# Reshaping a nanobody against TusC

The surface this nanobody covers on TusC, a sulfurtransferase complex subunit from Colwelliaceae, spans several strands, their neighboring loops and one face of a helix. Aspartates and glutamates line one side, while a tyrosine, aliphatic side chains and basic residues occupy the other. All structures and binding outcomes here are computed rather than measured.

Target sequence: MSHAKKRYLIINTSASFDQLHARESLDAALILASYDLPVSLCFIGDGVYQTQAAQNPELIHAKDFIASFKAVHFYDIEDIYVSEPCLAERSLSDNFAFADVSVISQQKISQLIAAADVVLTF

Starting nanobody: QVQLVESGGGLVQAGGSLRLSCAASRRSLDSYTMAWFRQAPGKEREFVAKIRMRTGRTTYGDSVKGRFTISRDKGKNTVYLQMDSLKPEDTAVYYCAAGELGPSYLPPGLADYWGQGTQVTVSS

Predicted structure:
């Protein structure tokens, strides 16, 4: 019975200073989570900047970044993935703003996409 | 390569309890999610419970929520499944799994490692 819930994967591709796309992604994730739908977040490309703690110079004082961090934890969104090669290309470390993040290979990202019922890209 | 070894299966009367163990060999799985799946004859493998080894956060399948408890001992690279209030429909082979991706979100075929399974039989 309960297997009927669709599994959502939200892919974030834009840096946090592009407020429109980051806000739309956050809103979608929180709406889905509020209906108790399985939601995973994945950060690739410039989207990896959204995962970085505030002390990272590339994360300029954005209130939406802080709000996103608090909202994700409040709704218990637990499946958070970030691209290892995209971090490496940008010389970013594993200093993440989220409590737990899985740093995964491109192969694993492809597996996430292939197995999701719904993929939303921002 | 990681080897997962389940133990603790057996025969139990309805309403009884069992505790399963899954020990991982050879390396730390701190960055992994450990999970239990089960498969009854003629059915697809069903998600039972998962635990994020780094944080201890747990998720349960709807059919076992409130009756089963997953826990971990990071020092022993071991996860446990405490099964209480057992019903005949809990009869299955129980499999331990480990992966970087959360197995309950994805089909069980995406787990990186699987144990051999342990039989649990619940008699009425």
């Amino acid at each position: 019975m309960s297997h009927a819930k669709k599994r959502y994967l939200i892919i974030n591709t834009s840096a946090s200073f592009d407020q429109l796309h980051a806000r739309e992604s956050l809103d979608a994730a929180l709406i889905l989570a509020s209906y108790d739908l399985p939601v995973s977040l994945c950060f690739i490309g410039d989207g990896v900047y959204q995962t970085q703690a505030a002390q990272n110079p590339e994360l300029i004082h954005a209130k939406d970044f802080i709000a996103s961090f608090k909202a994700v934890h409040f709704y218990d969104i637990e499946d958070i993935y970030v691209s290892e090669p995209c971090l490496a290309e940008r010389s970013l470390s594993d200093n993440f703003a989220f409590a737990d993040v899985s740093v995964i290979s491109q192969q694993k990202i492809s597996q996430l996409i292939a197995a999701a019922d719904v993929v939303l890209t921002f | 390569q990681v080897q997962l070894v389940e133990s603790g299966g057996g025969l139990v009367q309805a309403g009884g309890s069992l505790r399963l163990s899954c020990a991982a060999s050879r390396r730390s799985l701190d960055s992994y999610t450990m999970a239990w799946f089960r498969q009854a004859p003629g059915k697809e493998r069903e998600f039972v419970a998962k635990i994020r080894m780094r944080t201890g956060r747990t998720t349960y399948g709807d059919s076992v929520k409130g009756r089963f408890t997953i826990s971990r001992d990071k020092g022993k690279n071991t996860v446990y499944l405490q099964m209480d209030s057992l019903k005949p429909e809990d009869t299955a082979v129980y499999y331990c799994a480990a992966g970087e991706l959360g197995p309950s979100y994805l089909p069980p075929g995406l787990a990186d490692y699987w144990g051999q399974g342990t039989q649990v039989t619940v008699s009425s």

Numbering is sequential along each chain, not by an antibody scheme. Initially, CDR2 faces the target's acidic Asp76, Glu78, Asp79 and Asp100, while CDR3 reaches from target Arg7 across Tyr81 to the helix. Mutations are always in the nanobody, and each trial is compared with the best design so far, the parent sequence.

Trial 1. The mutations are p.Thr55Asn, p.Arg57Val, p.Ser104Arg and p.Asp112Arg. Thr55 rests against target Asp100, Arg57 forms salt bridges with target Asp76 and Glu78, Asp112 pairs with target Lys108, and Ser104 has no steady partner. The set is expected to reduce affinity sharply, and no reliable pose emerges. Placing arginine opposite lysine may contribute.

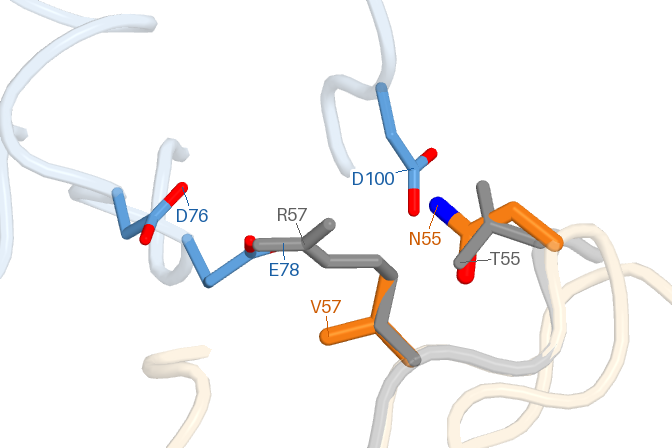
Overlay of p.Arg57Val and p.Thr55Asn near target Asp76, Glu78 and Asp100, with old side chains gray, new ones orange and target residues blue. Only one of the repeated predictions is pictured each time, with dashes for its possible hydrogen bonds; the text follows the consensus of the predictions, so the two can differ.

Trial 2. In CDR3, p.Tyr105Glu replaces a ring lying against target Arg7 and Pro38, and p.Leu106Met a residue that only grazes TusC. The pair is predicted to be beneficial and enters the parent sequence. Glu105 loses the packing but keeps the backbone hydrogen bond to Arg7, while Met106 makes no lasting contact. An acid may suit the nearby arginine, though no salt bridge appears.

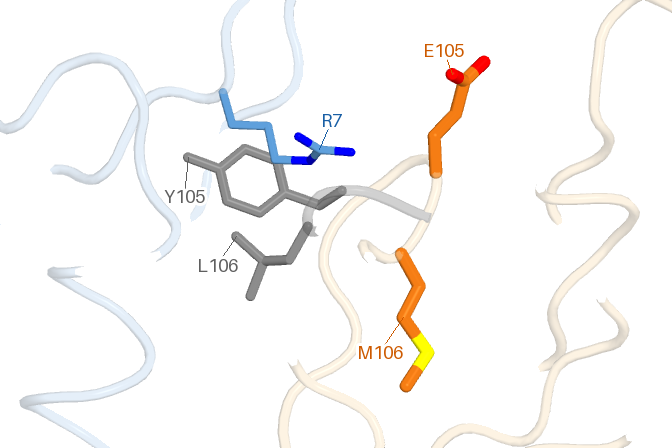
Overlay of p.Tyr105Glu and p.Leu106Met beside target Arg7.

Trial 3. Here p.Arg57Ser removes the salt bridges to target Asp76 and Glu78, and p.Glu100Tyr enlarges a residue skimming target Tyr81, Ser102 and Lys108. The variant is far inferior by the score and has no dependable pose. Serine may be too short to cover the acidic loop, or tyrosine too bulky.

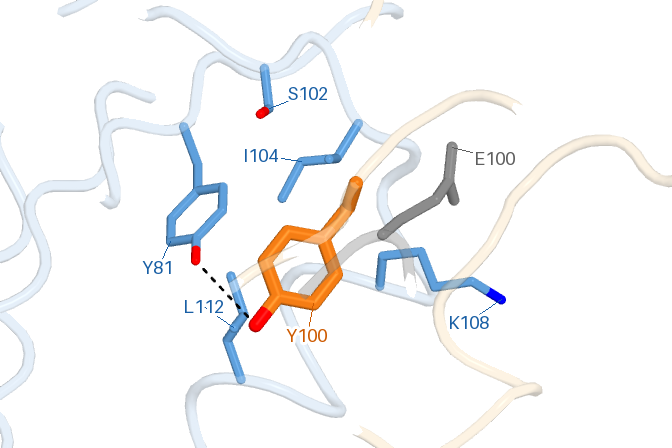
Position of p.Glu100Tyr near target Tyr81, Ser102 and Lys108.

Trial 4. Arg54, salt-bridged to target Asp100, and Ser104, now against target Pro38, receive p.Arg54Ser and p.Ser104Arg. This design is less likely to bind, by the model. Ser54 hardly reaches Asp100, although nanobody Arg52 now packs there and Arg104 pairs with target Asp36. The new salt bridge apparently cannot repay the lost one.

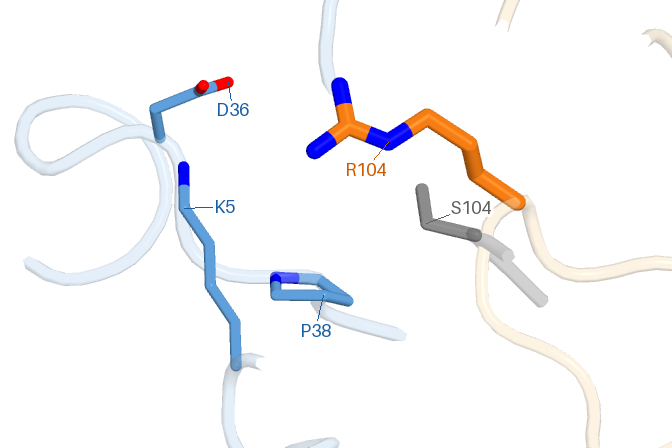
Position of p.Ser104Arg near target Lys5, Asp36 and Pro38.

Trial 5. Three residues around target Asp100 change through p.Arg52Ser, p.Arg54Asn and p.Thr55Asn, while p.Leu110Phe alters a contact with target Gln111 and Ala115. The combination is predicted to be strongly deleterious, leaving the pose uncertain. Removing both arginines that pair with Asp100 is a plausible cause.

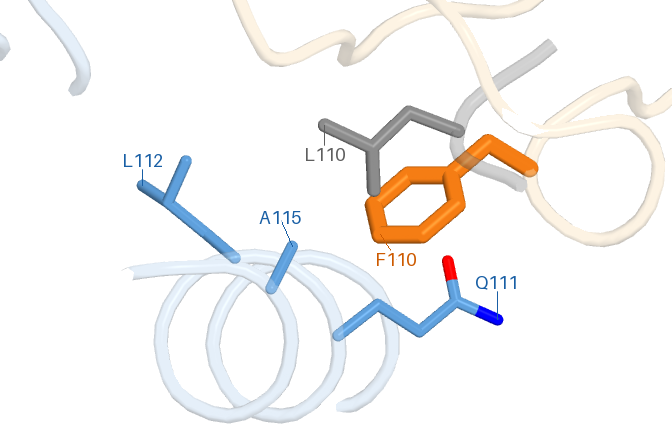
Position of p.Leu110Phe beside target Gln111, Leu112 and Ala115.

Trial 6. This trial combines p.Arg54Ile and p.Ser104Ala, facing target Asp100 and Pro38 respectively, with p.Leu101Phe and p.Gly102Leu. Leu101 nestles among target Tyr81, Ile104, Lys108, Gln111 and Leu112, and the Gly102 backbone hydrogen-bonds to Tyr81. Affinity is expected to fall steeply, and the model cannot place the nanobody reliably. Crowding could compound the lost charge.

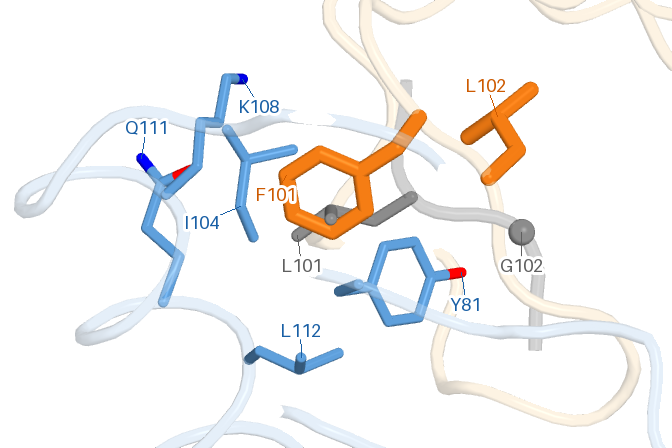
View of p.Leu101Phe and p.Gly102Leu near target Tyr81, Ile104 and Leu112.

Trial 7. The two residues at target Tyr81 take p.Leu101Phe and p.Gly102Phe, and p.Pro107Val replaces a proline against target Arg7. By the model, binding is much less likely, with no settled pose. CDR2 is untouched, so extra bulk or an altered CDR3 shape probably suffices to disrupt the fit.

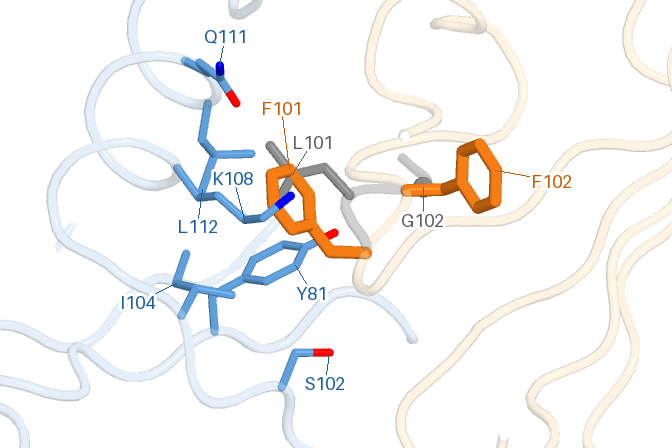
View of p.Leu101Phe and p.Gly102Phe near target Tyr81, Ser102 and Lys108.

Trial 8. With p.Arg57Phe, a ring replaces the partner of target Asp76 and Glu78. Alongside it, p.Glu100Leu and p.Asp112Glu alter a light contact and a salt bridge at target Lys108. The result is far inferior by the score. Lacking a trustworthy pose, we cannot tell which mutation is responsible.

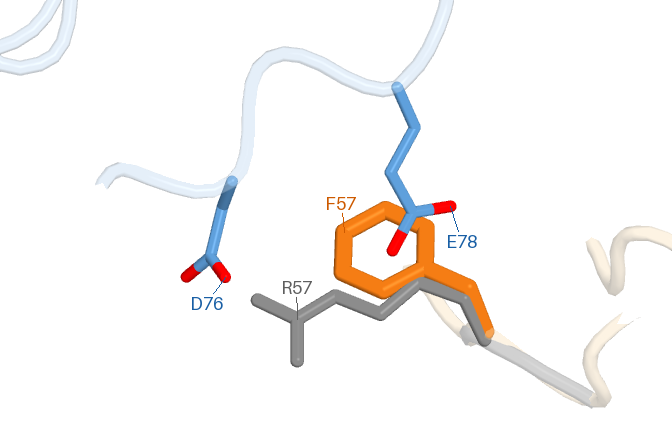
Overlay of p.Arg57Phe at target Asp76 and Glu78.

Trial 9. CDR3 receives p.Gly102Pro, p.Pro107Thr and p.Leu110Val at its contacts with target Tyr81, Arg7 and the helix, plus p.Gly109Asp at a position without a steady partner. The prediction is strongly deleterious, and the pose unresolved. Proline restricts the backbone and lacks an amide hydrogen, so it may disturb the bond to Tyr81.

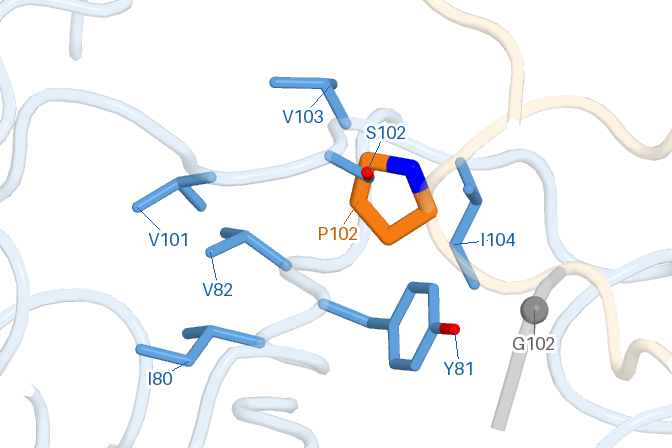
Overlay of p.Gly102Pro near target Tyr81 and Ser102.

Trial 10. The mutations are p.Thr55Phe, against target Asp100; p.Pro103Thr, brushing target Ser40, Asp79 and Tyr81; and p.Met106Asn, with no stable contact. Together they are expected to reduce affinity. Phe55 covers target Ala99 and Asp100, Thr103 loses touch, and Asn106 grazes Arg7. Elsewhere, the nanobody loses its Arg54 salt bridge, Glu105 hydrogen bond and Leu110 contact with target Gln111, suggesting a shifted fit.

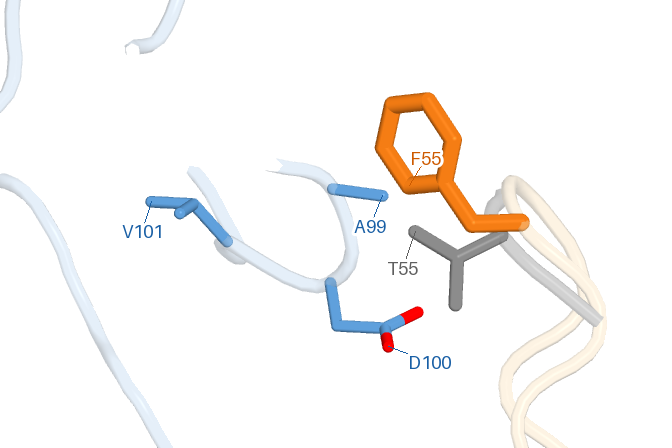
Overlay of p.Thr55Phe near target Ala99, Asp100 and Val101.

Trial 11. Next, p.Arg57His changes the residue at target Asp76 and Glu78, while p.Glu100Tyr and p.Asp112Gln neutralize two acids near target Lys108. The model finds this variant far less likely to bind and offers no firm placement. Leaving that lysine without a countercharge may matter.

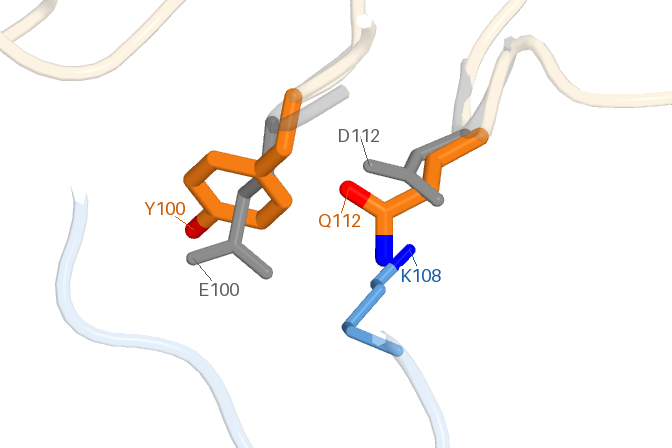
Overlay of p.Glu100Tyr and p.Asp112Gln around target Lys108.

Trial 12. Positive charge stays opposite target Asp76 and Glu78 with p.Arg57Lys, while p.Glu100Arg reverses a charge near target Lys108 and p.Leu101Val shortens the leucine against target Tyr81. A large drop in affinity is expected, with no credible pose. Repulsion and an underfilled pocket are both possible explanations.

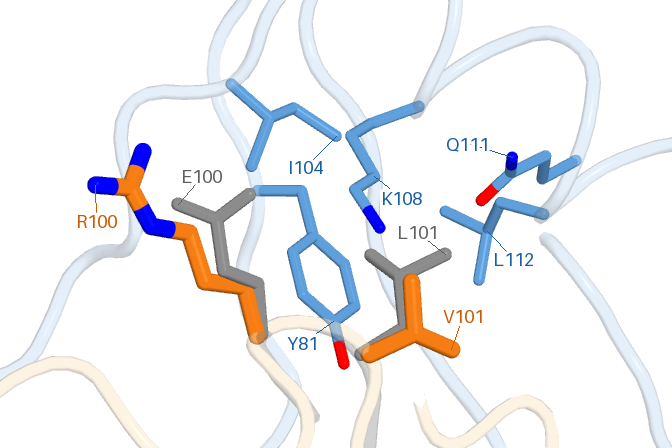
Overlay of p.Leu101Val and p.Glu100Arg near target Tyr81, Lys108 and Leu112.

Trial 13. Here p.Ser28Thr alters a noncontacting CDR1 residue, p.Ser104Val the neighbor of target Pro38, and p.Glu105Pro the backbone partner of target Arg7. The design is superior by the score and becomes the parent sequence. Pro105 keeps the hydrogen bond and packs against Arg7, as nanobody Pro103 now does. Val104 brushes Arg7 and Pro38, and Thr28 stays clear. Proline may stiffen the loop in a useful shape.

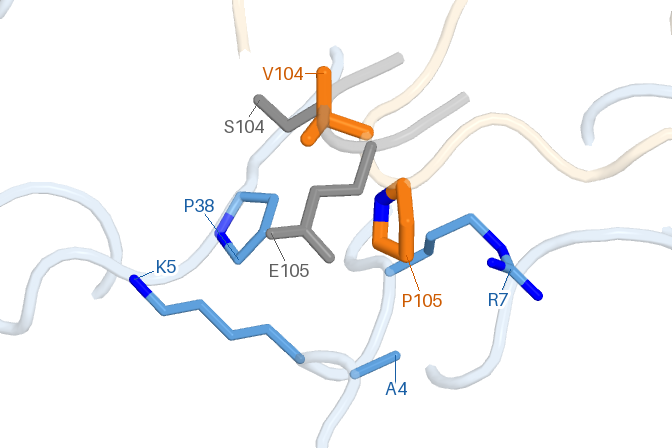
View of p.Glu105Pro and p.Ser104Val near target Arg7 and Pro38.

Trial 14. In CDR2, p.Arg54Asp replaces an arginine bonded to target Asp100 and the Val101 backbone, while p.Arg57Lys changes the partner of target Asp76 and Glu78. The pair is predicted to be highly deleterious, and no convincing complex forms. Aspartate facing aspartate probably brings repulsion.

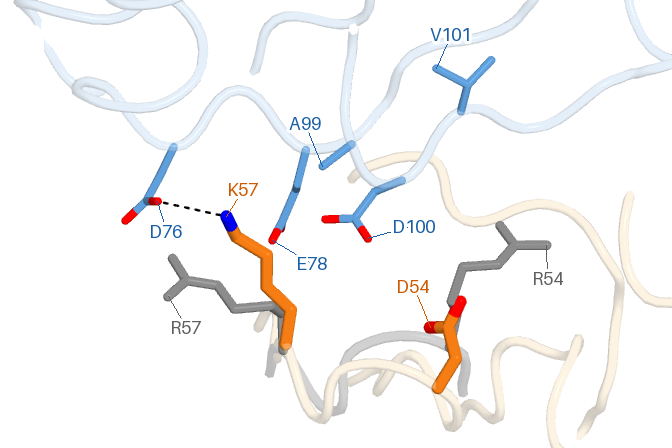
View of p.Arg57Lys and p.Arg54Asp near target Asp76, Glu78 and Asp100.

Trial 15. Both p.Leu101Gly and p.Gly102Arg alter contacts with target Tyr81, while p.Pro103Trp and p.Pro105Leu replace prolines against target Arg7. This variant is much inferior by the score, its pose undetermined. It likely empties the leucine's pocket while crowding and loosening the loop.

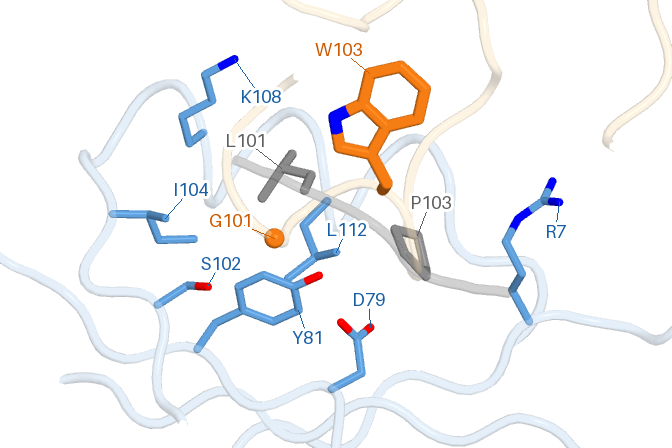
Overlay of p.Pro103Trp and p.Leu101Gly near target Arg7, Tyr81 and Leu112.

Trial 16. Aromatic rings replace both arginines at target Asp100 through p.Arg52Tyr and p.Arg54Trp, and p.Asp112His removes the acid paired with target Lys108. Binding becomes far less likely, by the model, which finds no secure pose. The rings presumably cannot replace those charge pairs.

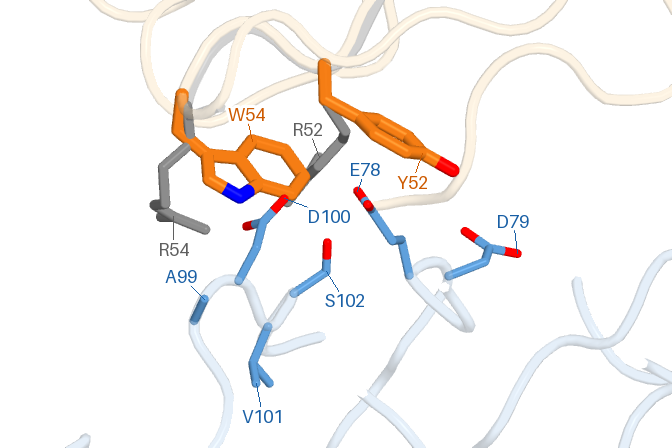
Overlay of p.Arg52Tyr and p.Arg54Trp near target Asp100, Val101 and Ser102.

Trial 17. This trial joins p.Arg52His, at target Asp100 and Ser102, with p.Leu101Gln and p.Gly102Trp, at target Tyr81. It is expected to reduce affinity greatly, and the pose is doubtful. Shorter reach, a polar group in the pocket and added bulk could each contribute.

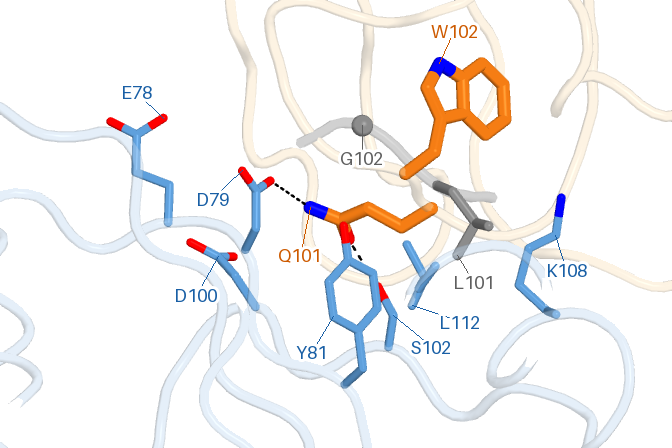
View of p.Leu101Gln and p.Gly102Trp near target Tyr81, Ser102 and Leu112.

Trial 18. The mutations are p.Ser31Thr, grazing target Ser102; p.Thr33His and p.Met53Trp, both without steady contacts; and p.Arg57Phe, at the salt bridges to target Asp76 and Glu78. The set is expected to enhance affinity and is kept. Phe57 lies against both acids, and His33 lightly meets target Asp79, Tyr81 and Ser102. Thr31 and Trp53 make no steady contact, and nanobody Arg54 loses its packing on Asp100 but keeps the salt bridge. These contacts do not clearly explain the gain, but they suggest that the other mutations in trial 8 were the problem there.

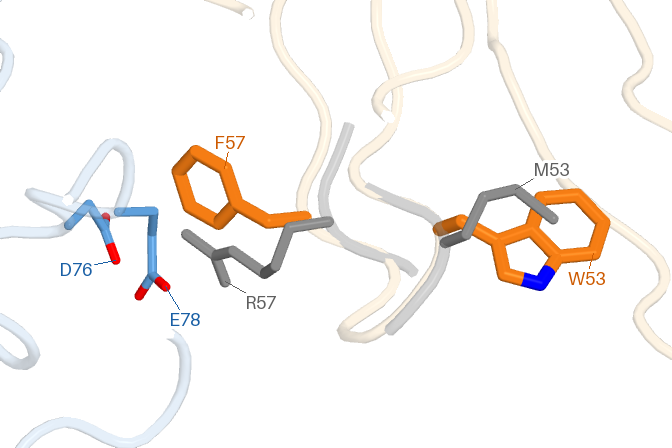
View of p.Arg57Phe and p.Met53Trp, with target Asp76 and Glu78.

The best design combines trials 2, 13 and 18. It is far superior to the start by the score, although its predicted interface is only moderately confident.

Final nanobody: QVQLVESGGGLVQAGGSLRLSCAASRRTLDTYHMAWFRQAPGKEREFVAKIRWRTGFTTYGDSVKGRFTISRDKGKNTVYLQMDSLKPEDTAVYYCAAGELGPVPMPPGLADYWGQGTQVTVSS

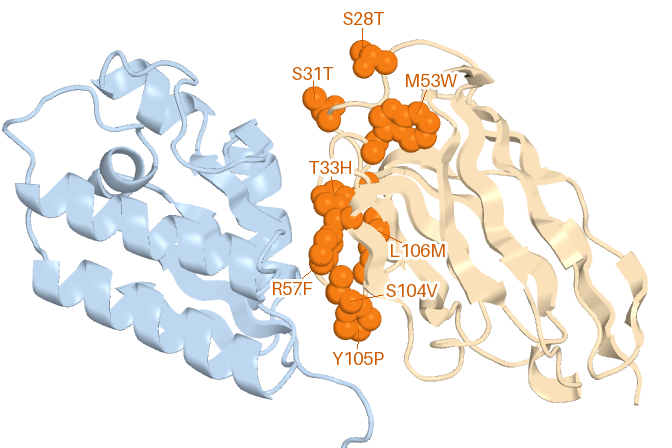
The final complex, with the target pale blue, the nanobody pale orange and side chains that differ from the start as orange spheres.

What does TusC want? No mutation is tested alone, so each preference is an inference. In CDR2, the predictions favor arginines at 52 and 54 for target Asp100, with small Thr55 alongside. Position 57 need not be charged, since phenylalanine can cover target Asp76 and Glu78.

In CDR3, they favor Leu101 between target Tyr81 and the helix, glycine at 102 for the backbone bond to Tyr81, and prolines at 103, 105 and 107 around target Arg7. Leu110 supplies nonpolar packing against target Gln111 and Ala115, and Asp112 balances target Lys108. The predictions argue against removing the positive charges at target Asp100, resizing the nanobody's Leu101, adding a side chain at its Gly102, or replacing its acids at 100 and 112.